Editing a nanobody against a carrier domain-containing protein

The target is a carrier domain-containing protein from Micromonosporaceae.

Target sequence: MNTVDATRANAESSLEQLVREIGRIPATDTTFGPHSELFDSGYIDSLGIVALTTYIEQQFGVAFTEEQLFDPRFVTVAGIAQIVATGAPSGPHRNRRE

Starting nanobody, numbered sequentially like the target: EVQLVESGGGLVQAGGSLRLSCAASGSISNVLVMGWYRQAPGKQRVVVASITSRGTTYYSNSVKGRFTISRDNAKNTVYLQMNSLKPEDTAVYYCWLLLWSLESYWGQGTQVTVSS

Predicted complex (target, then binder):
């Protein structure tokens, strides 16, 4: 398994946890997963978008451009994780990694 | 293990002002976003305003220009200044925060009632 695959899997896990927390999706909800649509379903509101983009920038070092916010992959946890893994610079941004 | 204590709610006439405060106890050095939701009787809890760790603010369309969110990082406190209050603003207001650990916390809620 290469570094890109590990980054994608880690991002997917972290982003799913974030989305479940913001959207108040219980751990027992089996209808939600990494391929669930986030916005038309009502899981993520406008605050959720702010939280997602802020988290991604700080944790993975990926600043979202207007183009990336309109990327069709910016619809599911798996799609966002793919954007993060393919666009991430070297070294993540985390407060506890100072 | 962060506890949120809300204050500043109450009864006010339309056109009046209130300032809500939400003080966090315990460590919040790792805050990603803080904000306010409200829940009117018989309705779903909705976003009012939020502020990120970088100081970027968001407001729902119904409160833009009337409400101002701010934070005092030294006191781990978020504020909601509510001006030009309308009966439609009547709700229980909840403070909410999300840590970088991806844990969130809710306040107990404070009632705001705006009479016509």
């Amino acid at each position: 398994m290469n570094t890109v695959d590990a980054t994608r899997a880690n991002a997917e896990s972290s982003l799913e946890q974030l989305v479940r927390e913001i959207g108040r999706i219980p751990a027992t909800d089996t209808t939600f997963g990494p391929h669930s649509e986030l916005f038309d379903s009502g899981y993520i509101d406008s605050l959720g978008i702010v939280a997602l983009t802020t988290y991604i920038e700080q944790q993975f070092g990926v600043a979202f451009t207007e183009e990336q916010l309109f990327d069709p992959r910016f619809v599911t946890v798996a799609g966002i994780a793919q954007i993060v893994a393919t666009g991430a610079p070297s070294g993540p941004h985390r407060n506890r990694r100072e | 293990e962060v506890q949120l204590v809300e204050s500043g709610g109450g009864l006010v006439q339309a056109g009046g002002s209130l300032r809500l405060s939400c003080a966090a106890s315990g460590s919040i050095s790792n805050v990603l976003v803080m904000g306010w939701y409200r829940q009117a009787p018989g309705k779903q809890r909705v976003v009012v305003a939020s502020i990120t760790s970088r100081g970027t603010t968001y407001y729902s369309n119904s409160v833009k220009g009337r409400f101002t969110i701010s934070r005092d990082n030294a006191k781990n406190t978020v504020y909601l200044q509510m001006n030009s209050l309308k009966p439609e603003d009547t709700a229980v207001y909840y403070c909410w925060l999300l840590l970088w650990s991806l844990e969130s916390y809710w306040g107990q809620g404070t009632q705001v009632t705006v009479s016509s």

All structures and binding effects here are computed predictions, not measurements.

Q: Round 1 makes T52Y and R54N in the binder's CDR2. Thr52 grazes the target's Val50 and Thr54, and Arg54 forms a salt bridge with its Glu57. Do these edits make the binder stick better than the parent, the best design so far?

A: No, predicted binding is far worse, and no reliable pose emerges. Asparagine lacks the charge for the salt bridge, and tyrosine may crowd the target's helix, but the two effects cannot be separated.

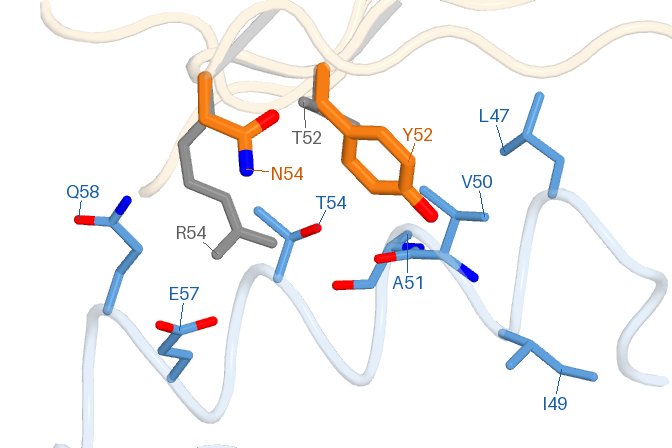
T52Y and R54N overlaid on the parent's pose near target Val50, Thr54 and Glu57, with old side chains gray, new ones orange and target residues blue. The close-ups each come from a single predicted structure, whose polar contacts are dashed; some don't hold up in repeat predictions, and the text doesn't count them.

Q: Round 2 tries T52L and R54L, again replacing the binder's light touch on target Val50 and Thr54 and its bridge to target Glu57. Should this be considered a gain-of-binding variant?

A: No, it is predicted to lose a great deal of binding, and its placement is uncertain. Leucine offers a carboxylate neither charge nor hydrogen bonds, so the missing bridge is again a suspect.

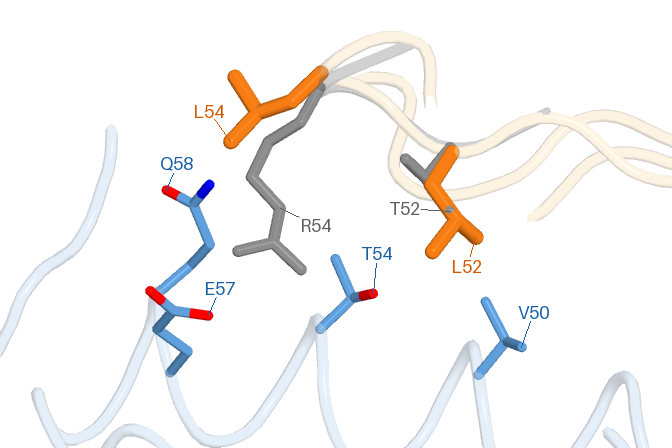
T52L and R54L overlaid on the parent's pose near target Val50, Thr54 and Glu57.

Q: In CDR3, the binder's Leu102 rests against the target's Gln17, Leu18 and Tyr55. Does round 3's L102Y leave the target bound more firmly than the parent does?

A: No, much less firmly in the prediction, which finds no dependable pose. This spot between target helices may not accommodate a long aromatic side chain.

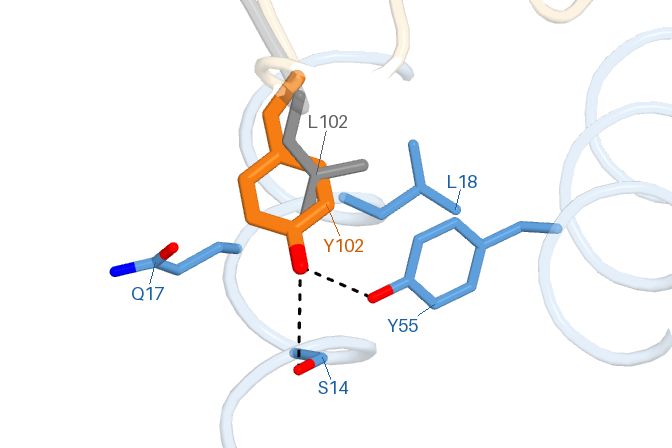
L102Y beside target Gln17, Leu18 and Tyr55.

Q: Round 4 makes S104K. The binder's Ser104, in CDR3, lies against the target's Glu21 and hydrogen bonds to it through both backbone and side chain. With only this difference, would binding remain the same?

A: No, it is expected to fall sharply, with no clear docking. Lysine complements glutamate in charge, but probably cannot reproduce the close fit of a short hydroxyl side chain.

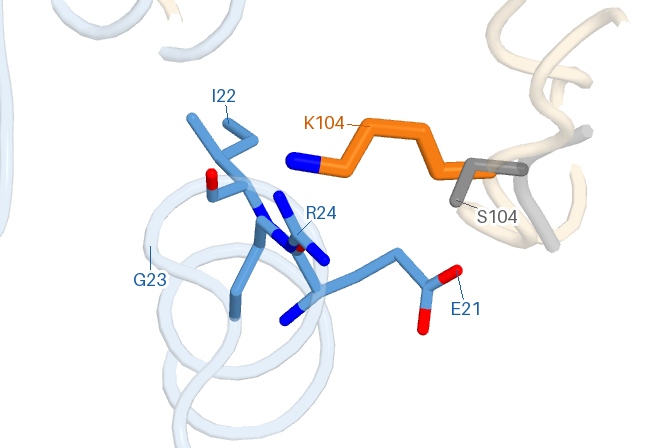
S104K overlaid on the parent's pose near target Glu21 and Arg24.

Q: Round 5 combines R54T in CDR2 with E103D in CDR3. The binder's Arg54 pairs with target Glu57, while its Glu103 only brushes target Glu21. Does the combination help the binder stick?

A: No, modelled binding is worse, and the pose is unreliable. Threonine cannot supply the salt bridge, and aspartate keeps a negative charge near target Glu21. Either edit could contribute.

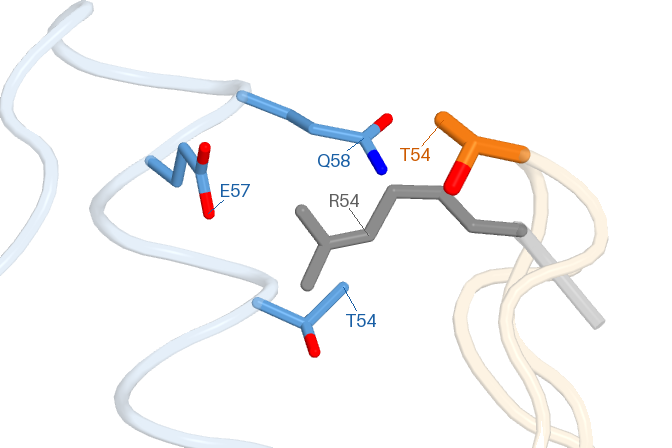
R54T beside target Thr54, Glu57 and Gln58.

Q: Round 6 makes S104G, at the binder serine that hydrogen bonds to target Glu21. Is this a gain-of-binding variant?

A: No, the predicted loss is large, and no convincing pose remains. Glycine keeps the backbone but removes the hydroxyl and adds flexibility. Together with the lysine result, this suggests that serine's own size and hydrogen bonding matter.

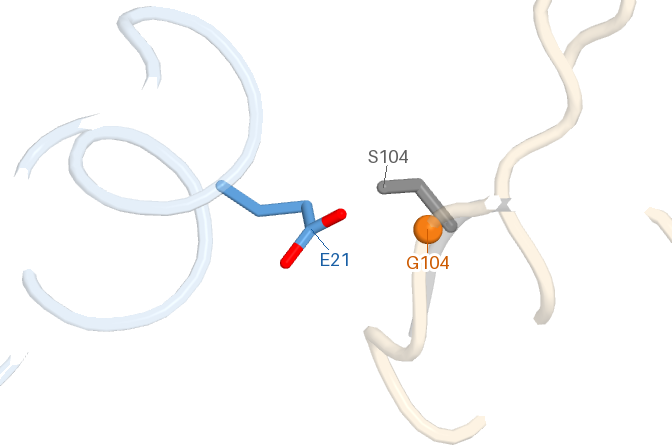
S104G beside target Glu21.

Q: Round 7 makes L102S, where the binder's leucine meets target Gln17, Leu18 and Tyr55. Is the target held more firmly?

A: No, far less firmly by prediction, and the model cannot settle on a pose. A small polar side chain probably covers target Leu18 poorly. Since tyrosine also fares badly, both shape and nonpolar character seem to count.

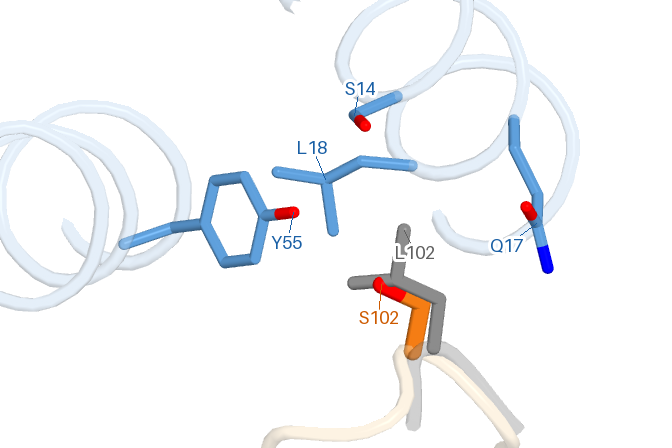
L102S overlaid on the parent's pose near target Gln17, Leu18 and Tyr55.

Q: Round 8 brings L32W in CDR1 and L102W in CDR3. The binder's Leu32 sits against target Thr54 and Tyr55, and its Leu102 against target Gln17, Leu18 and Tyr55. Would binding stay the same?

A: No, computed binding drops steeply, with no trustworthy pose. Two bulky rings may overcrowd the area around target Tyr55, though neither can be blamed alone.

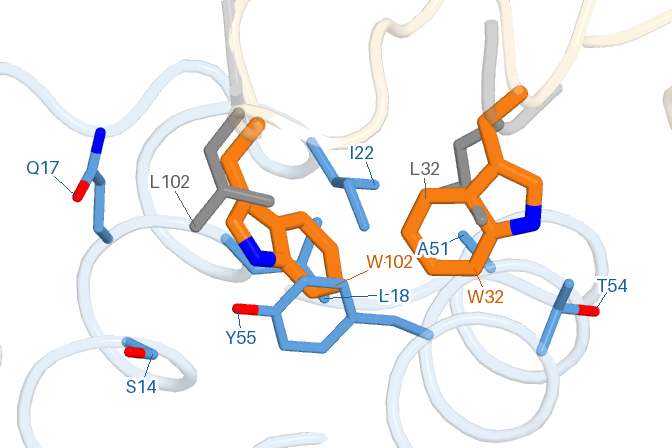
L32W and L102W overlaid on the parent's pose near target Leu18, Thr54 and Tyr55.

Q: Round 9 pairs N30T in CDR1 with E103K in CDR3. The binder's Asn30 has no consistent contact with the target, and its Glu103 grazes target Glu21. Does the pair make the binder stick better?

A: Yes, predicted binding improves, and this design becomes the parent. Binder Thr30 still has no regular contact, and Lys103 only grazes target Glu21, so contacts do not explain the gain. Reversing the charge near that glutamate may relieve repulsion, but neither edit is tested alone.

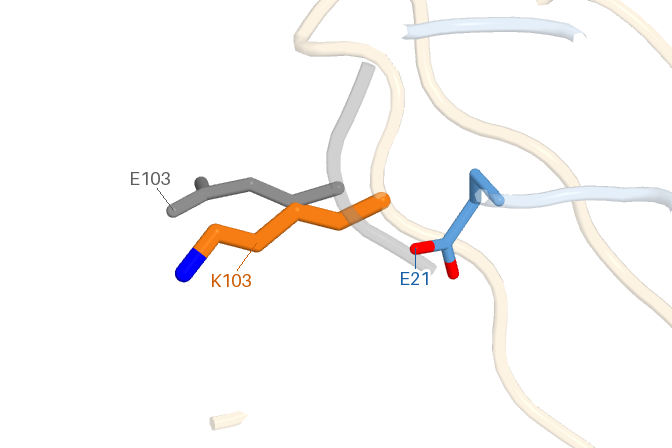
E103K beside target Glu21.

Q: Round 10 makes S50K in CDR2, where the binder's Ser50 lies against target Leu47. Should it count as a gain-of-binding variant?

A: No, it loses heavily in the prediction. Binder Lys50 keeps the contact with target Leu47 and forms a salt bridge with target Asp45, but the pose shifts. The binder's Val33 and Thr52 now meet target Leu47, and its Tyr37 meets target Arg24. Meanwhile binder Leu32 leaves target Thr54 and Tyr55, and binder Val33 leaves target Ala51. The new bridge apparently cannot repay the lost CDR1 packing.

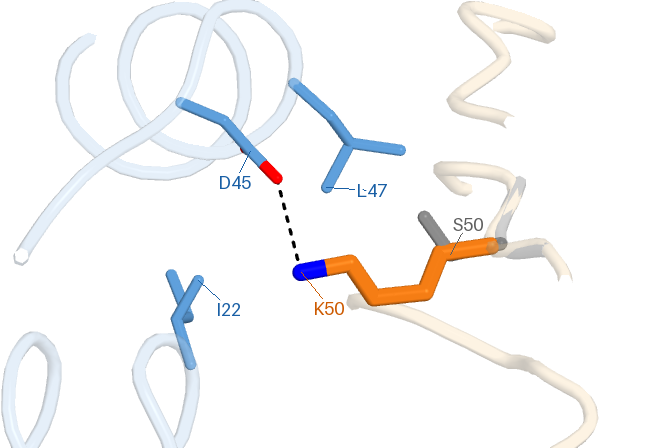
S50K near target Asp45 and Leu47, with the parent overlaid on the variant's pose.

Q: Round 11 tries S50V at the same binder serine beside target Leu47. Does it leave the target more firmly bound?

A: No, the expected hold is far weaker, and the pose is uncertain. Valine would seem a natural partner for leucine, but even its modest branching may take up too much room.

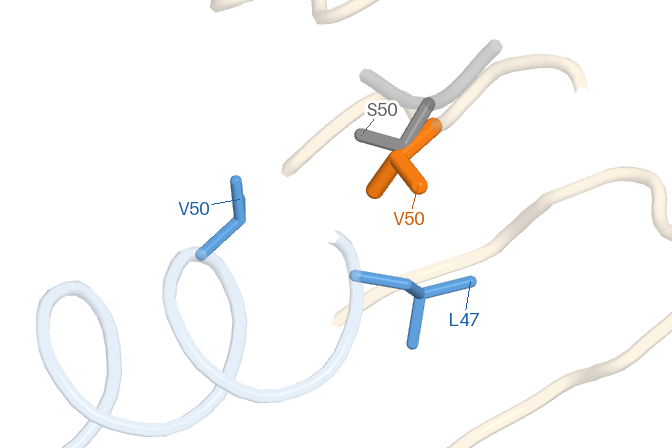
S50V beside target Leu47 and Val50.

Q: Round 12 makes L32R in CDR1 and R54P in CDR2. Binder Leu32 contacts target Thr54 and Tyr55, and binder Arg54 bridges to target Glu57. Would binding be unchanged?

A: No, it is predicted to decrease greatly, with no reliable docking. Arginine puts a charge at a packing site, while proline removes the bridge and constrains the loop. Either could be responsible.

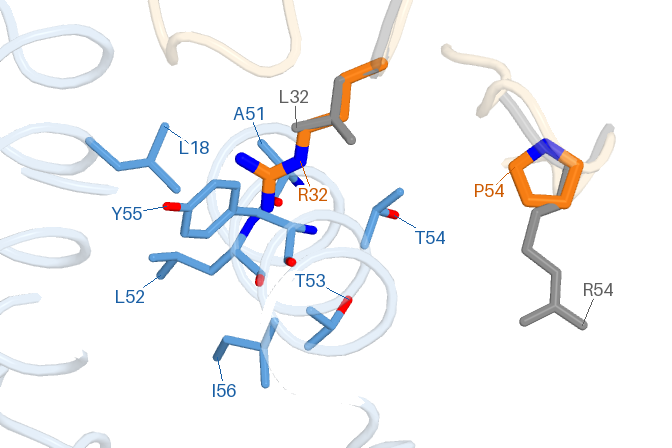
L32R and R54P overlaid on the parent's pose near target Thr54 and Tyr55.

Q: Round 13 joins S50F in CDR2 with L102P in CDR3. Binder Ser50 touches target Leu47, and binder Leu102 touches target Gln17, Leu18 and Tyr55. Do these edits improve the binder's grip?

A: No, modelled binding is far worse. Binder Phe50 reaches target Leu47 and Val50, while Pro102 keeps target Gln17 and Leu18 but gives up Tyr55. The binder's framework residues Tyr37 and Val47 lose contact with target Asp45, including the tyrosine's hydrogen bond. Crowding at position 50 would fit the lysine and valine results, but this round cannot separate the edits.

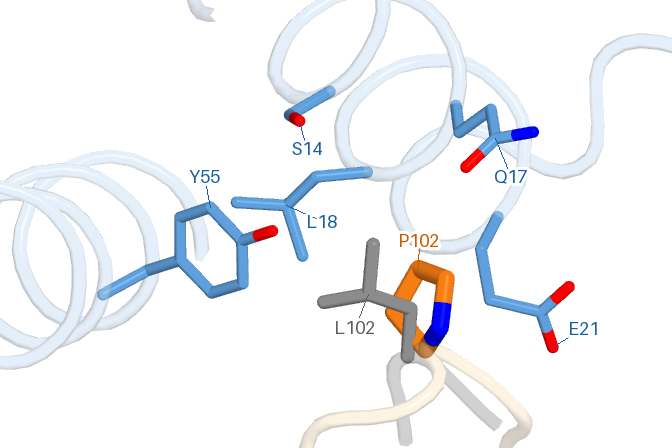
L102P beside target Gln17, Leu18 and Tyr55.

Q: Round 14 makes Y58F in CDR2. In the current parent, binder Tyr58 leans on target Val50. Is this a gain-of-binding variant?

A: No, the predicted effect is about neutral, and the parent stays. Binder Phe58 makes the same contact, suggesting that the ring does the packing and the hydroxyl adds little.

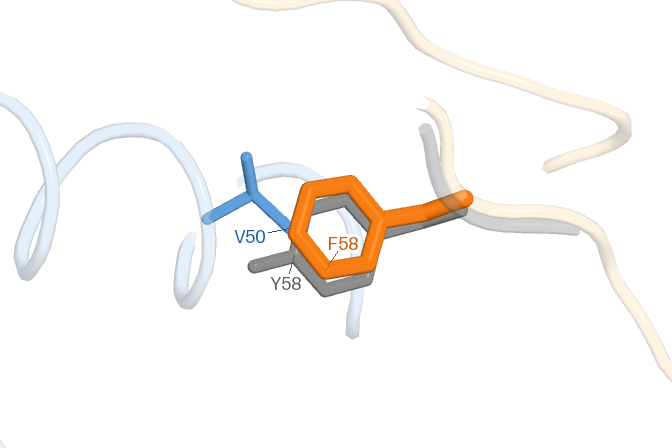
Y58F beside target Val50.

Q: Round 15 makes W100Q in CDR3, where the parent's Trp100 lies against target Gln59. Is the target bound more firmly?

A: Yes, more firmly according to the prediction, and the edit is carried forward. Binder Gln100 only skims target Gln58 and Gln59, so added contact is not the explanation. A smaller, polar side chain may suit this polar end of the helix better than a large ring.

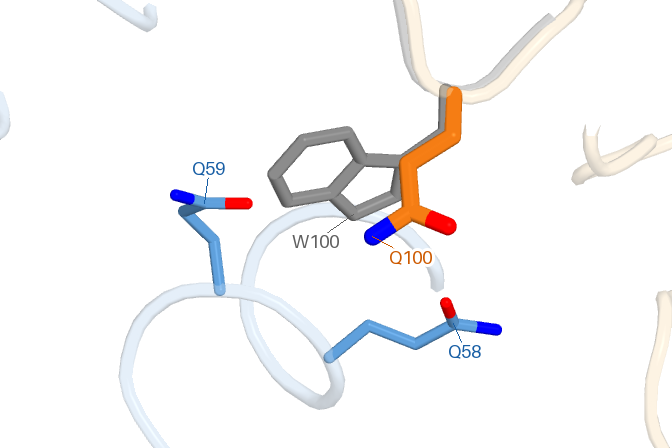
W100Q beside target Gln58 and Gln59.

Q: Round 16 makes L102P alone, replacing the binder leucine that contacts target Gln17, Leu18 and Tyr55. With this as the only difference from the parent, would binding remain the same?

A: No, it is predicted to increase, and the edit is kept. Binder Pro102 holds target Gln17 and Leu18 without reaching Tyr55, and binder Leu98 gains a contact with target Ala51. Proline is compact and nonpolar, unlike tyrosine, tryptophan or serine, and may also steady the loop. This points to S50F as the trouble in round 13, although that parent still had Trp100.

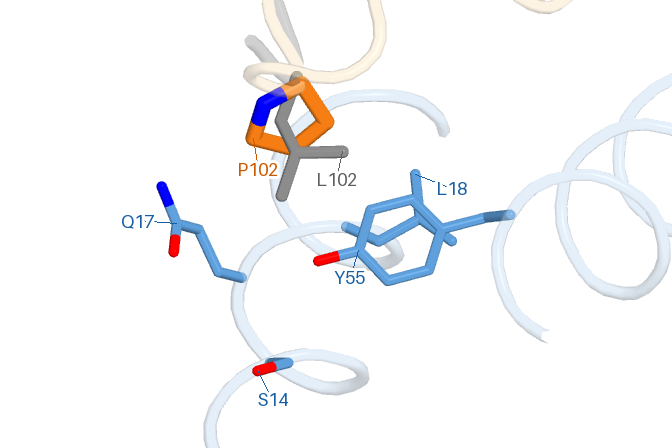
L102P beside target Gln17, Leu18 and Tyr55.

The best design carries N30T, W100Q, L102P and E103K. It is predicted to bind far better than the start, with a confidently modelled interface.

Final sequence: EVQLVESGGGLVQAGGSLRLSCAASGSISTVLVMGWYRQAPGKQRVVVASITSRGTTYYSNSVKGRFTISRDNAKNTVYLQMNSLKPEDTAVYYCWLLLQSPKSYWGQGTQVTVSS

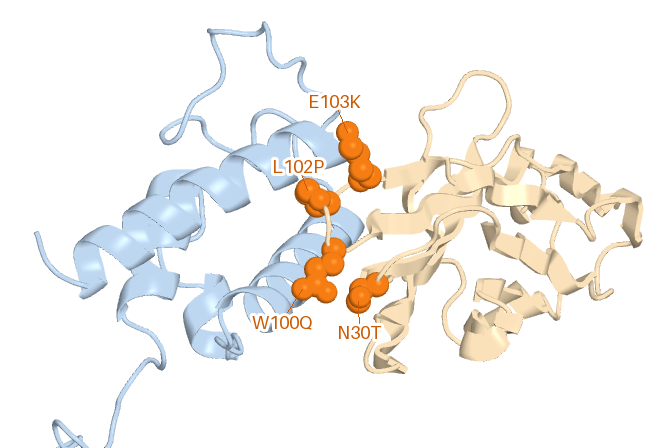
The final complex, with the target pale blue, the binder pale orange and the side chains that differ from the start as orange spheres.

The predictions favor nonpolar cover for the target's helices. Binder Leu32 and Val33 lie along the stretch holding target Ala51, Thr54 and Tyr55. Binder Trp96 and Leu98 together cover target Leu18, Ile22, Leu47 and Ala51, while binder Tyr37 and Val47 meet target Asp45 and Leu47. Position 102 of the binder does best with a compact nonpolar residue, proline ahead of leucine, and position 58 accepts tyrosine or phenylalanine.

Around that core, the predictions favor well-placed polar partners: binder Ser104 for target Glu21, Tyr37 for target Asp45, and probably Arg54 for target Glu57, although that arginine is only ever changed alongside another residue. Glutamine is preferred to tryptophan at binder position 100, and Lys103 with Thr30 is favored as a pair. The changes to avoid are enlarging binder Ser50, replacing Ser104 with lysine or glycine, putting an aromatic residue or serine at 102, and gaining a new contact at the cost of the existing fit.